# A nanobody against an *Ostreococcus* gamma-glutamylcyclotransferase family protein

The target is a gamma-glutamylcyclotransferase family protein from the green alga *Ostreococcus*, possibly a single domain of it.

Target sequence: MSPSTSGAHNVFVYGTLKRGLYNHRLLERGNARFMGEVRTKRAQHVMLLADAGYPYLVKSTTDDARVIDGELYSVDDDTLTLLDELEEVSTGMYTRETIEVERREEPRATEEAYYYLAGDREDLARLPRIDAYDKALHDDVYLPKDQRGR

Starting nanobody: QVQLQESGGGLVQAGESLRLSCAASGGTSGLKIMGWFRQAPGKEREFVASIYKSSGFTYAMDFVKGRFTISRDNSKNTLYLQMNSLKPEDTAVYYCAAAERVLSITDPEDYDYWGQGTQVTVSS

Backbone model:
Amino acid sequence: MSPSTSGAHNVFVYGTLKRGLYNHRLLERGNARFMGEVRTKRAQHVMLLADAGYPYLVKSTTDDARVIDGELYSVDDDTLTLLDELEEVSTGMYTRETIEVERREEPRATEEAYYYLAGDREDLARLPRIDAYDKALHDDVYLPKDQRGR
Amino acid sequence: QVQLQESGGGLVQAGESLRLSCAASGGTSGLKIMGWFRQAPGKEREFVASIYKSSGFTYAMDFVKGRFTISRDNSKNTLYLQMNSLKPEDTAVYYCAAAERVLSITDPEDYDYWGQGTQVTVSS
């Protein structure tokens, strides 16, 4: 299954793009359609907290892997491009891949979506593990790009 | 100005417990993180554990995992470190620290405010 149909792309977001968080404004600017609260279909990831307070997903095959909660959006081509720029896909900061997600309420329909996960990076092992990236944590830890290293 | 005052240190035998407290006063409403560091004689100051005010997110070093628990009482502006199963290598001056934000949770240079420290001595 493809996350894309007729110029629309499903995107699973688990971090700063979620409703009420800093980068959600990019989805609003692009008129993204909120499609619901979802979770990854399988426990295949660990979530890490980067130094600047945004989350990474890394793939994991160990018993520490978790199902990841998040939100599903439908976005157009222009918005997908903006998301790739935010996530610095061209520089390898994140990679965009596909994943199966399911609705968190009955019926638990499965959808394919794009999502962003950690690119090839040094020092990931030192980052703290987190179970979820919610507004309380975001408000405590997130540093927008222009405020890093002042 | 934020002021931090540690208490609860002392001399104990290996295997015993201590509870450290850190009272915060002054303009504390802007603080988002508080934590504990320690410094043994002749060594650099070492991160122990921190807790965020709003989220309650905690992080602690592996060397104290399962033995030390950090907590905070927001109503009293007081940070705690419960230290169980103490070992002689835990002997150090323990410092309370706080910041409005940090780039690295374990880097002492990222913390803005510091207490005077409280001595913990663990004898065999």

The site combines a helical stretch (Ala136, Leu137, Asp139, Asp140 and Val141) with strand residue Leu49 and nearby loops, including Pro128, Ile130 and Leu143. The nanobody starts with CDR2 against the helix and the adjacent hydrophobic patch, CDR3 on Leu143, and CDR1's Lys32 hydrogen-bonded to the Asp139 backbone. Numbering is sequential along each chain.

All structures and binding outcomes here are computed estimates, and none has been measured. Each step mutates the running best, initially the starting nanobody, and is compared with it.

## Step 1: Phe57Ala + Arg101Tyr

Phe57Ala + Arg101Tyr is predicted to bind more weakly. Phe57 in CDR2 covers the target's Leu49, Pro128, Ile130 and Leu137, while Arg101 in CDR3 rests on Leu143. The variant has no reliable pose. Alanine would leave the hydrophobic patch largely uncovered, though the pair prevents assigning blame.

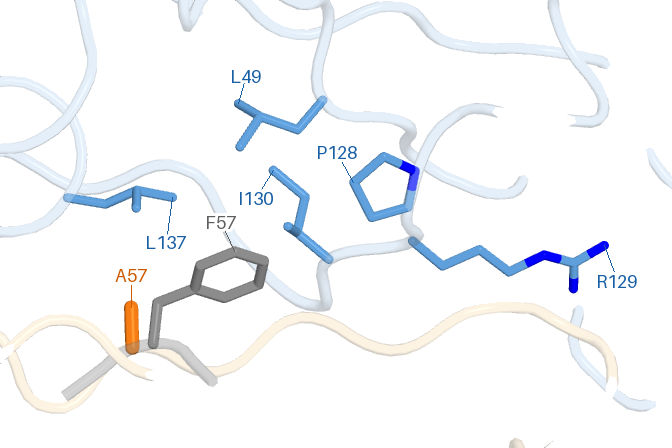
Phe57Ala near target Leu49, Pro128, Ile130 and Leu137, with the old side chain gray, the new one orange and target residues blue. The close-ups each come from a single predicted structure, whose polar contacts are dashed; the discussion ignores those that don't recur across predictions.

## Step 2: Ser55Trp

Ser55Trp is inferior by the score. This CDR2 serine sits against the target's Ala136 and Leu137 and hydrogen-bonds to Asp140 through both backbone and side chain. With tryptophan, the nanobody cannot be placed confidently. The indole probably crowds a snug position, besides removing the hydroxyl.

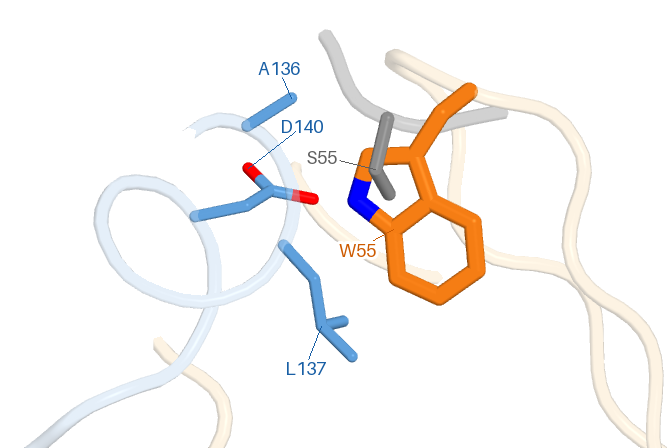
Ser55Trp beside target Ala136, Leu137 and Asp140.

## Step 3: Ser55Trp + Leu103Met

Ser55Trp + Leu103Met is expected to reduce affinity. Leu103 in CDR3 lies against the target's Leu143, and methionine keeps that position hydrophobic. The pose is uncertain, and since Trp55 is unfavorable alone, we learn little about methionine.

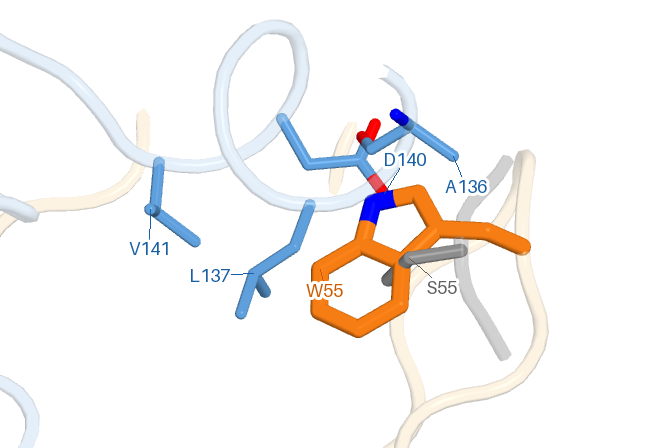
Ser55Trp overlaid on the earlier pose, near target Ala136, Leu137, Asp140 and Val141.

## Step 4: Ser54Leu + Phe57Gln

Ser54Leu + Phe57Gln is predicted to weaken binding. Ser54 in CDR2 reaches the target's Asp140 through a backbone hydrogen bond, which leucine could in principle keep. No dependable pose emerges, but I suspect the polar glutamine, a poor substitute for a ring on the hydrophobic patch.

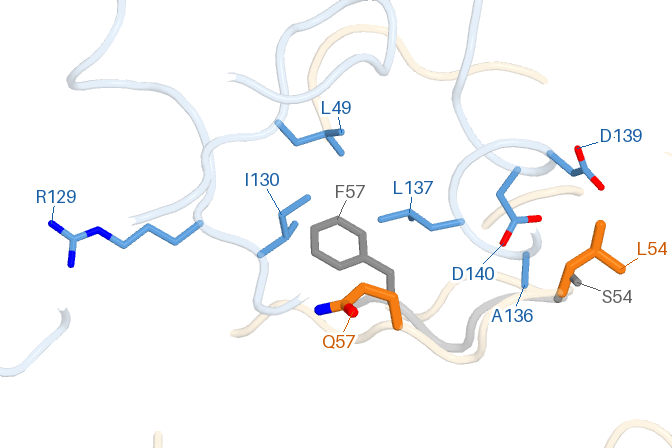
Ser54Leu + Phe57Gln with target Leu49, Ile130, Leu137 and Asp140.

## Step 5: Tyr52Val + Ser55Arg

Tyr52Val + Ser55Arg scores as inferior. The nanobody's Tyr52, in CDR2, lies across the target's Asp140 and Val141. Valine has less reach, and arginine, although complementary in charge to Asp140, may be too long for the serine's niche. Without a trustworthy pose, either could be responsible.

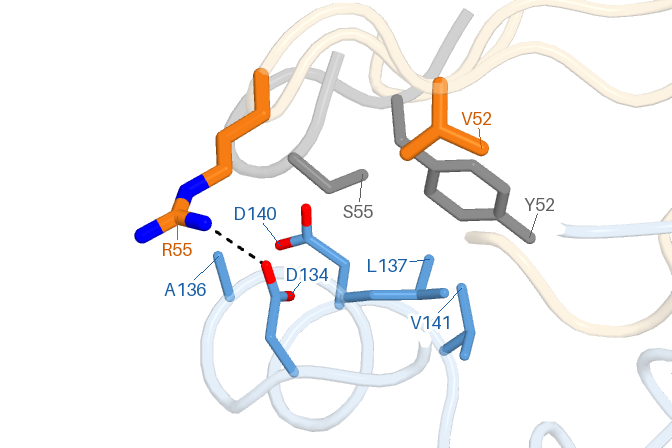
Tyr52Val + Ser55Arg near target Ala136, Leu137, Asp140 and Val141.

## Step 6: Tyr52Phe

Tyr52Phe is expected to lower affinity. Only the hydroxyl is removed, yet the pose becomes unreliable. Tyr52 shows packing on the target's Asp140 and Val141 but no hydrogen bond to either, so the contacts do not explain this sensitivity.

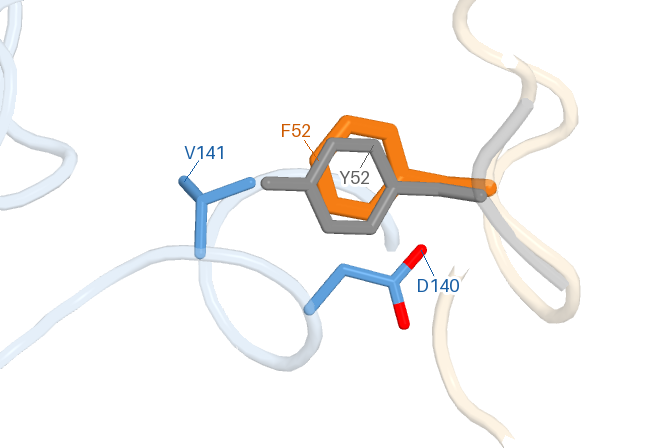
Tyr52Phe beside target Asp140 and Val141.

## Step 7: Ser54Arg

Ser54Arg is about level by the score, and the running best is unchanged. Arginine lies against the target's Ala136 and Asp139 and forms a salt bridge with the latter, while the backbone hydrogen bond to Asp140 disappears. Gain and loss may simply cancel.

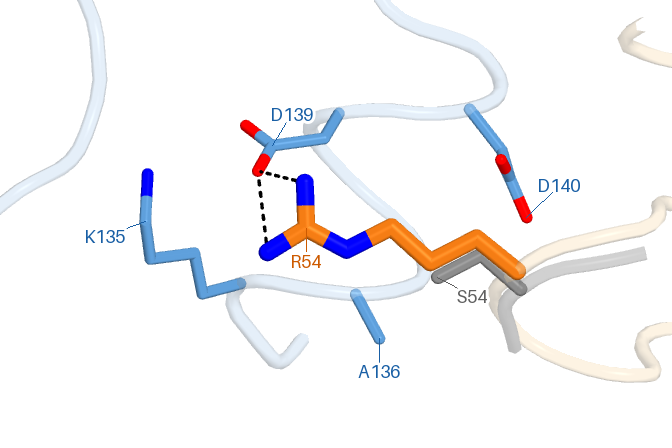
Ser54Arg with target Lys135, Ala136, Asp139 and Asp140.

## Step 8: Ser55Ala

Ser55Ala is predicted to bind more weakly and gives no convincing pose. Alanine cannot crowd the target's Ala136 or Leu137, so small size is evidently not enough. The likely loss is the serine hydroxyl's hydrogen bond to Asp140.

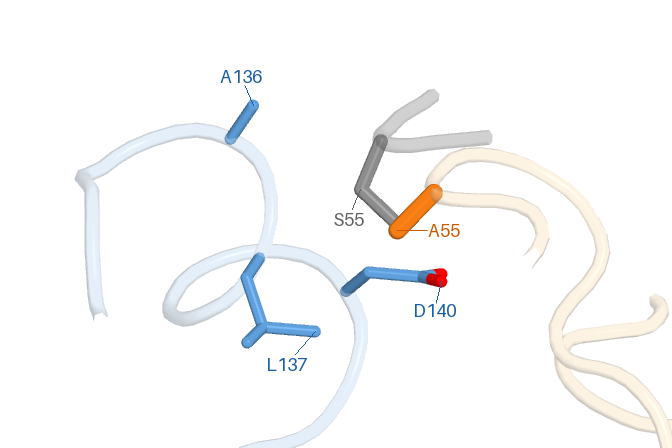
Ser55Ala beside target Ala136, Leu137 and Asp140.

## Step 9: Ser54Asn + Leu103Gln

Ser54Asn + Leu103Gln is predicted to bind more tightly and becomes the running best. Asn54 keeps the backbone hydrogen bond to the target's Asp140, adds a side-chain one and packs against that residue. Gln103 retains the Leu143 contact and hydrogen-bonds to the Gly149 backbone, which leucine's side chain cannot do. Both amides find partners, so the credit cannot be divided.

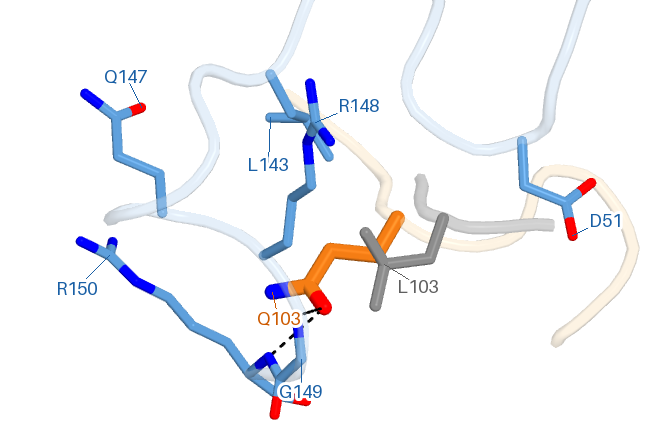
Leu103Gln near target Leu143, Arg148, Gly149 and Arg150.

## Step 10: Phe57Ile

Phe57Ile is expected to reduce affinity sharply, and no credible pose remains. Isoleucine is hydrophobic, but shorter and branched. Spanning the target's Leu49, Pro128, Ile130 and Leu137 seems to need the broad, flat ring, consistent with the alanine and glutamine variants.

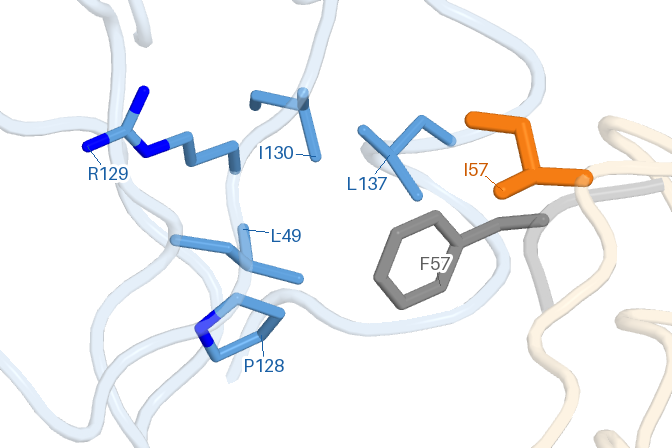
Phe57Ile against target Leu49, Pro128, Ile130 and Leu137.

## Step 11: Asn54Arg + Arg101Tyr

Asn54Arg + Arg101Tyr leaves predicted affinity about the same and is not carried forward. Arg54 keeps the backbone bond to the target's Asp140 but trades asparagine's side-chain contacts there for packing on Ala136 and a salt bridge with Asp139. Tyr101 rests on Leu143 as arginine did, and Gln103 picks up Arg148. Tyr101 appears tolerable here, which points toward Phe57Ala as the problem in step 1.

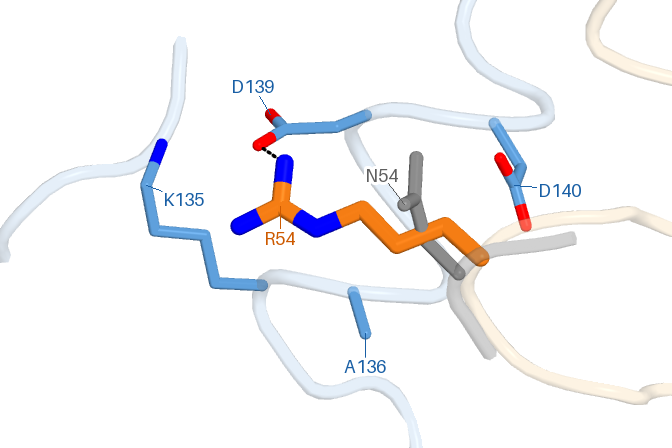
Asn54Arg with target Ala136, Asp139 and Asp140.

## Step 12: Tyr52Gln + Phe57Val

Tyr52Gln + Phe57Val is far inferior by the score, with no well-defined pose. CDR2 loses both the ring over the target's Asp140 and Val141 and the ring over the hydrophobic patch. Each position has already proved sensitive alone, so both may contribute.

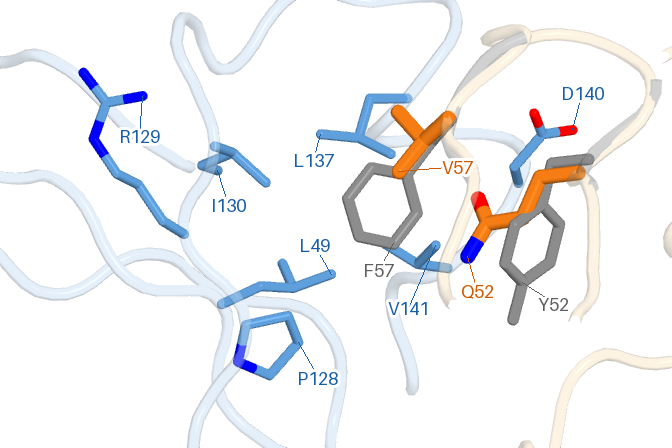
Tyr52Gln + Phe57Val overlaid on the earlier pose, near target Leu49, Ile130, Asp140 and Val141.

## Step 13: Arg101Asn

Arg101Asn is expected to enhance affinity and is carried forward. Asn101 still touches the target's Leu143. The contacts change instead at Gln103, which leaves Leu143, settles against the target's Ala52 and makes a backbone-to-backbone hydrogen bond with it. A side chain smaller than arginine or tyrosine may let CDR3 seat differently.

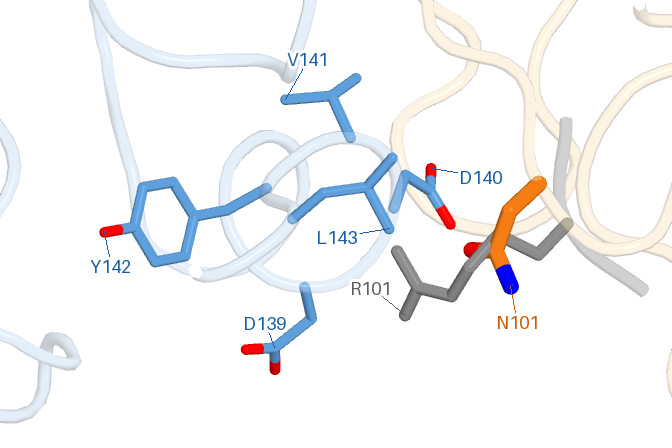
Arg101Asn near target Asp140, Val141, Tyr142 and Leu143.

## Step 14: Lys53Tyr

Lys53Tyr is predicted to bind more weakly. Either side chain at this CDR2 position only grazes the target's Asp140, yet Gln103 loses its packing and hydrogen bond with target Ala52. The effect looks indirect, and the local contacts do not reveal its route.

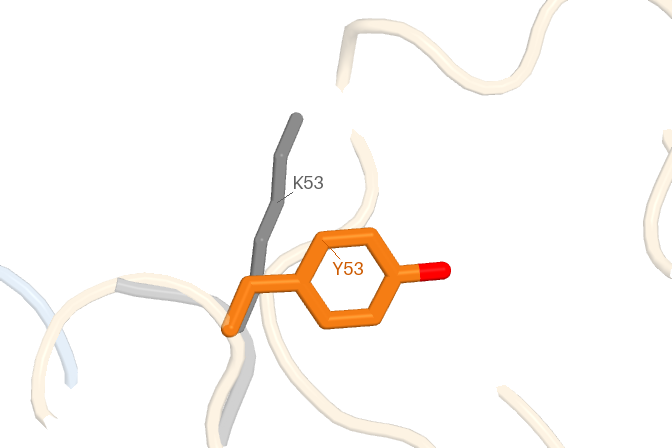
Lys53Tyr, with no target residue close enough to be drawn.

## Step 15: Tyr52Phe + Ser55His

Tyr52Phe + Ser55His is predicted to bind much more weakly, and its pose is uncertain. Both residues lose a hydroxyl beside the target's Asp140. Histidine can hydrogen-bond but is probably too bulky against Ala136 and Leu137, although Phe52, unfavorable alone, obscures its share.

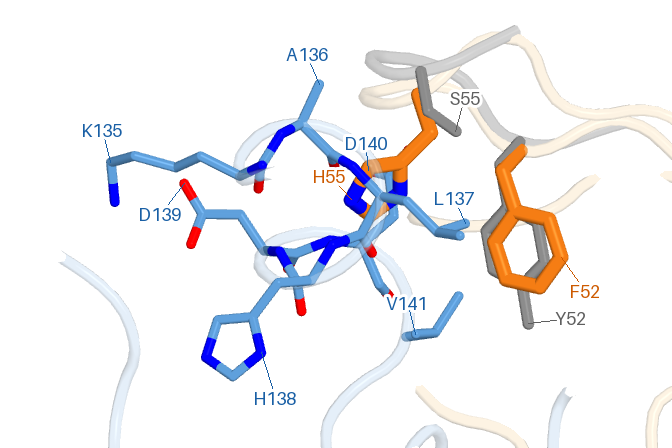
Tyr52Phe + Ser55His overlaid on the earlier pose, near target Ala136, Leu137, Asp140 and Val141.

## Step 16: Tyr59Gly

Tyr59Gly is inferior by the score. Tyr59 in CDR2 rests on the target's Pro128, whereas glycine makes no lasting contact. Asn54 gains contact with Ala136 and Phe57 leans on Pro128, but Gln103 lets go of target Ala52. Removing the ring may shift the whole nanobody, and glycine may also loosen the backbone.

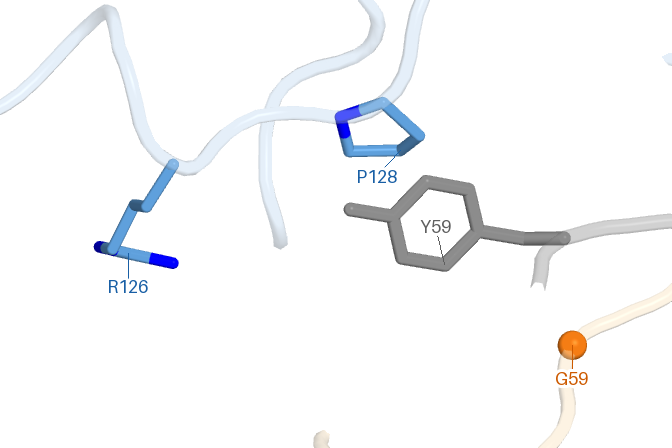
Tyr59Gly near target Arg126 and Pro128.

## Step 17: Glu109Arg

Glu109Arg is predicted to bind more tightly and becomes the running best. Glu109 in CDR3 has no stable target contact, and the new arginine lies near the target's Arg150, a repulsive pairing that cannot itself explain the gain. However, the nanobody's Asp107 now forms a salt bridge with Arg150, and Gln103 packs on that arginine and hydrogen-bonds to its backbone. The mutation may rearrange CDR3 so that these neighbors engage.

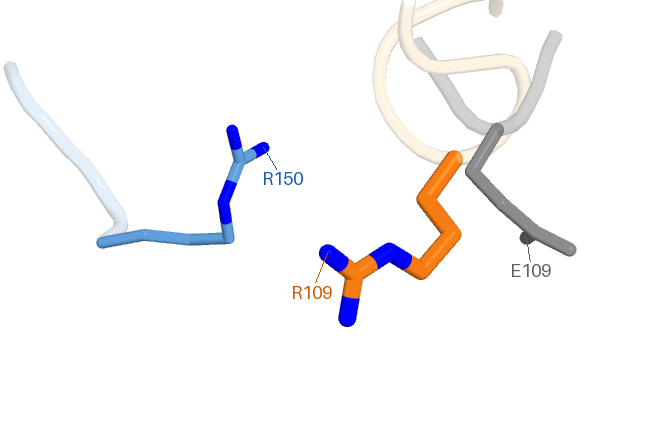
Glu109Arg near target Arg150.

## The resulting design

The overall best carries Ser54Asn + Arg101Asn + Leu103Gln + Glu109Arg. It is far superior to the start by the score, with a moderately confident predicted interface. In this model, the nanobody's Asp110 also pairs with target Arg150, Tyr59 hydrogen-bonds to the Arg126 backbone, and Gln103 touches both Leu143 and Arg148.

Final nanobody: QVQLQESGGGLVQAGESLRLSCAASGGTSGLKIMGWFRQAPGKEREFVASIYKNSGFTYAMDFVKGRFTISRDNSKNTLYLQMNSLKPEDTAVYYCAAAENVQSITDPRDYDYWGQGTQVTVSS

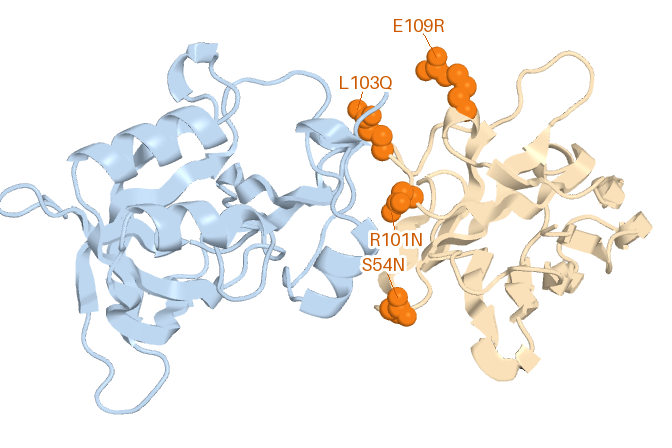
The final complex, with the target pale blue, the nanobody pale orange and side chains that differ from the start as orange spheres.

## What this target wants

The predictions favor a largely preserved CDR2. Phe57 supplies an aromatic ring for the target's Leu49, Pro128, Ile130 and Leu137, and Tyr59 covers Pro128. Around Asp140, they favor tyrosine at binder position 52 and a small hydroxyl-bearing serine at 55. Position 54 is more permissive, accepting asparagine toward Asp140 or arginine toward Asp139.

In CDR3, they favor a compact asparagine at 101 beside the target's Leu143, a glutamine at 103 that can hydrogen-bond to the Gly149 and Arg150 backbone, and aspartates at 107 and 110 facing Arg150. Arginine is preferred over glutamate at 109, probably for indirect reasons.

The predictions argue against replacing the rings at 52, 57 or 59, enlarging Ser55 or removing its hydroxyl, and putting tyrosine at 53, peripheral though that position looks.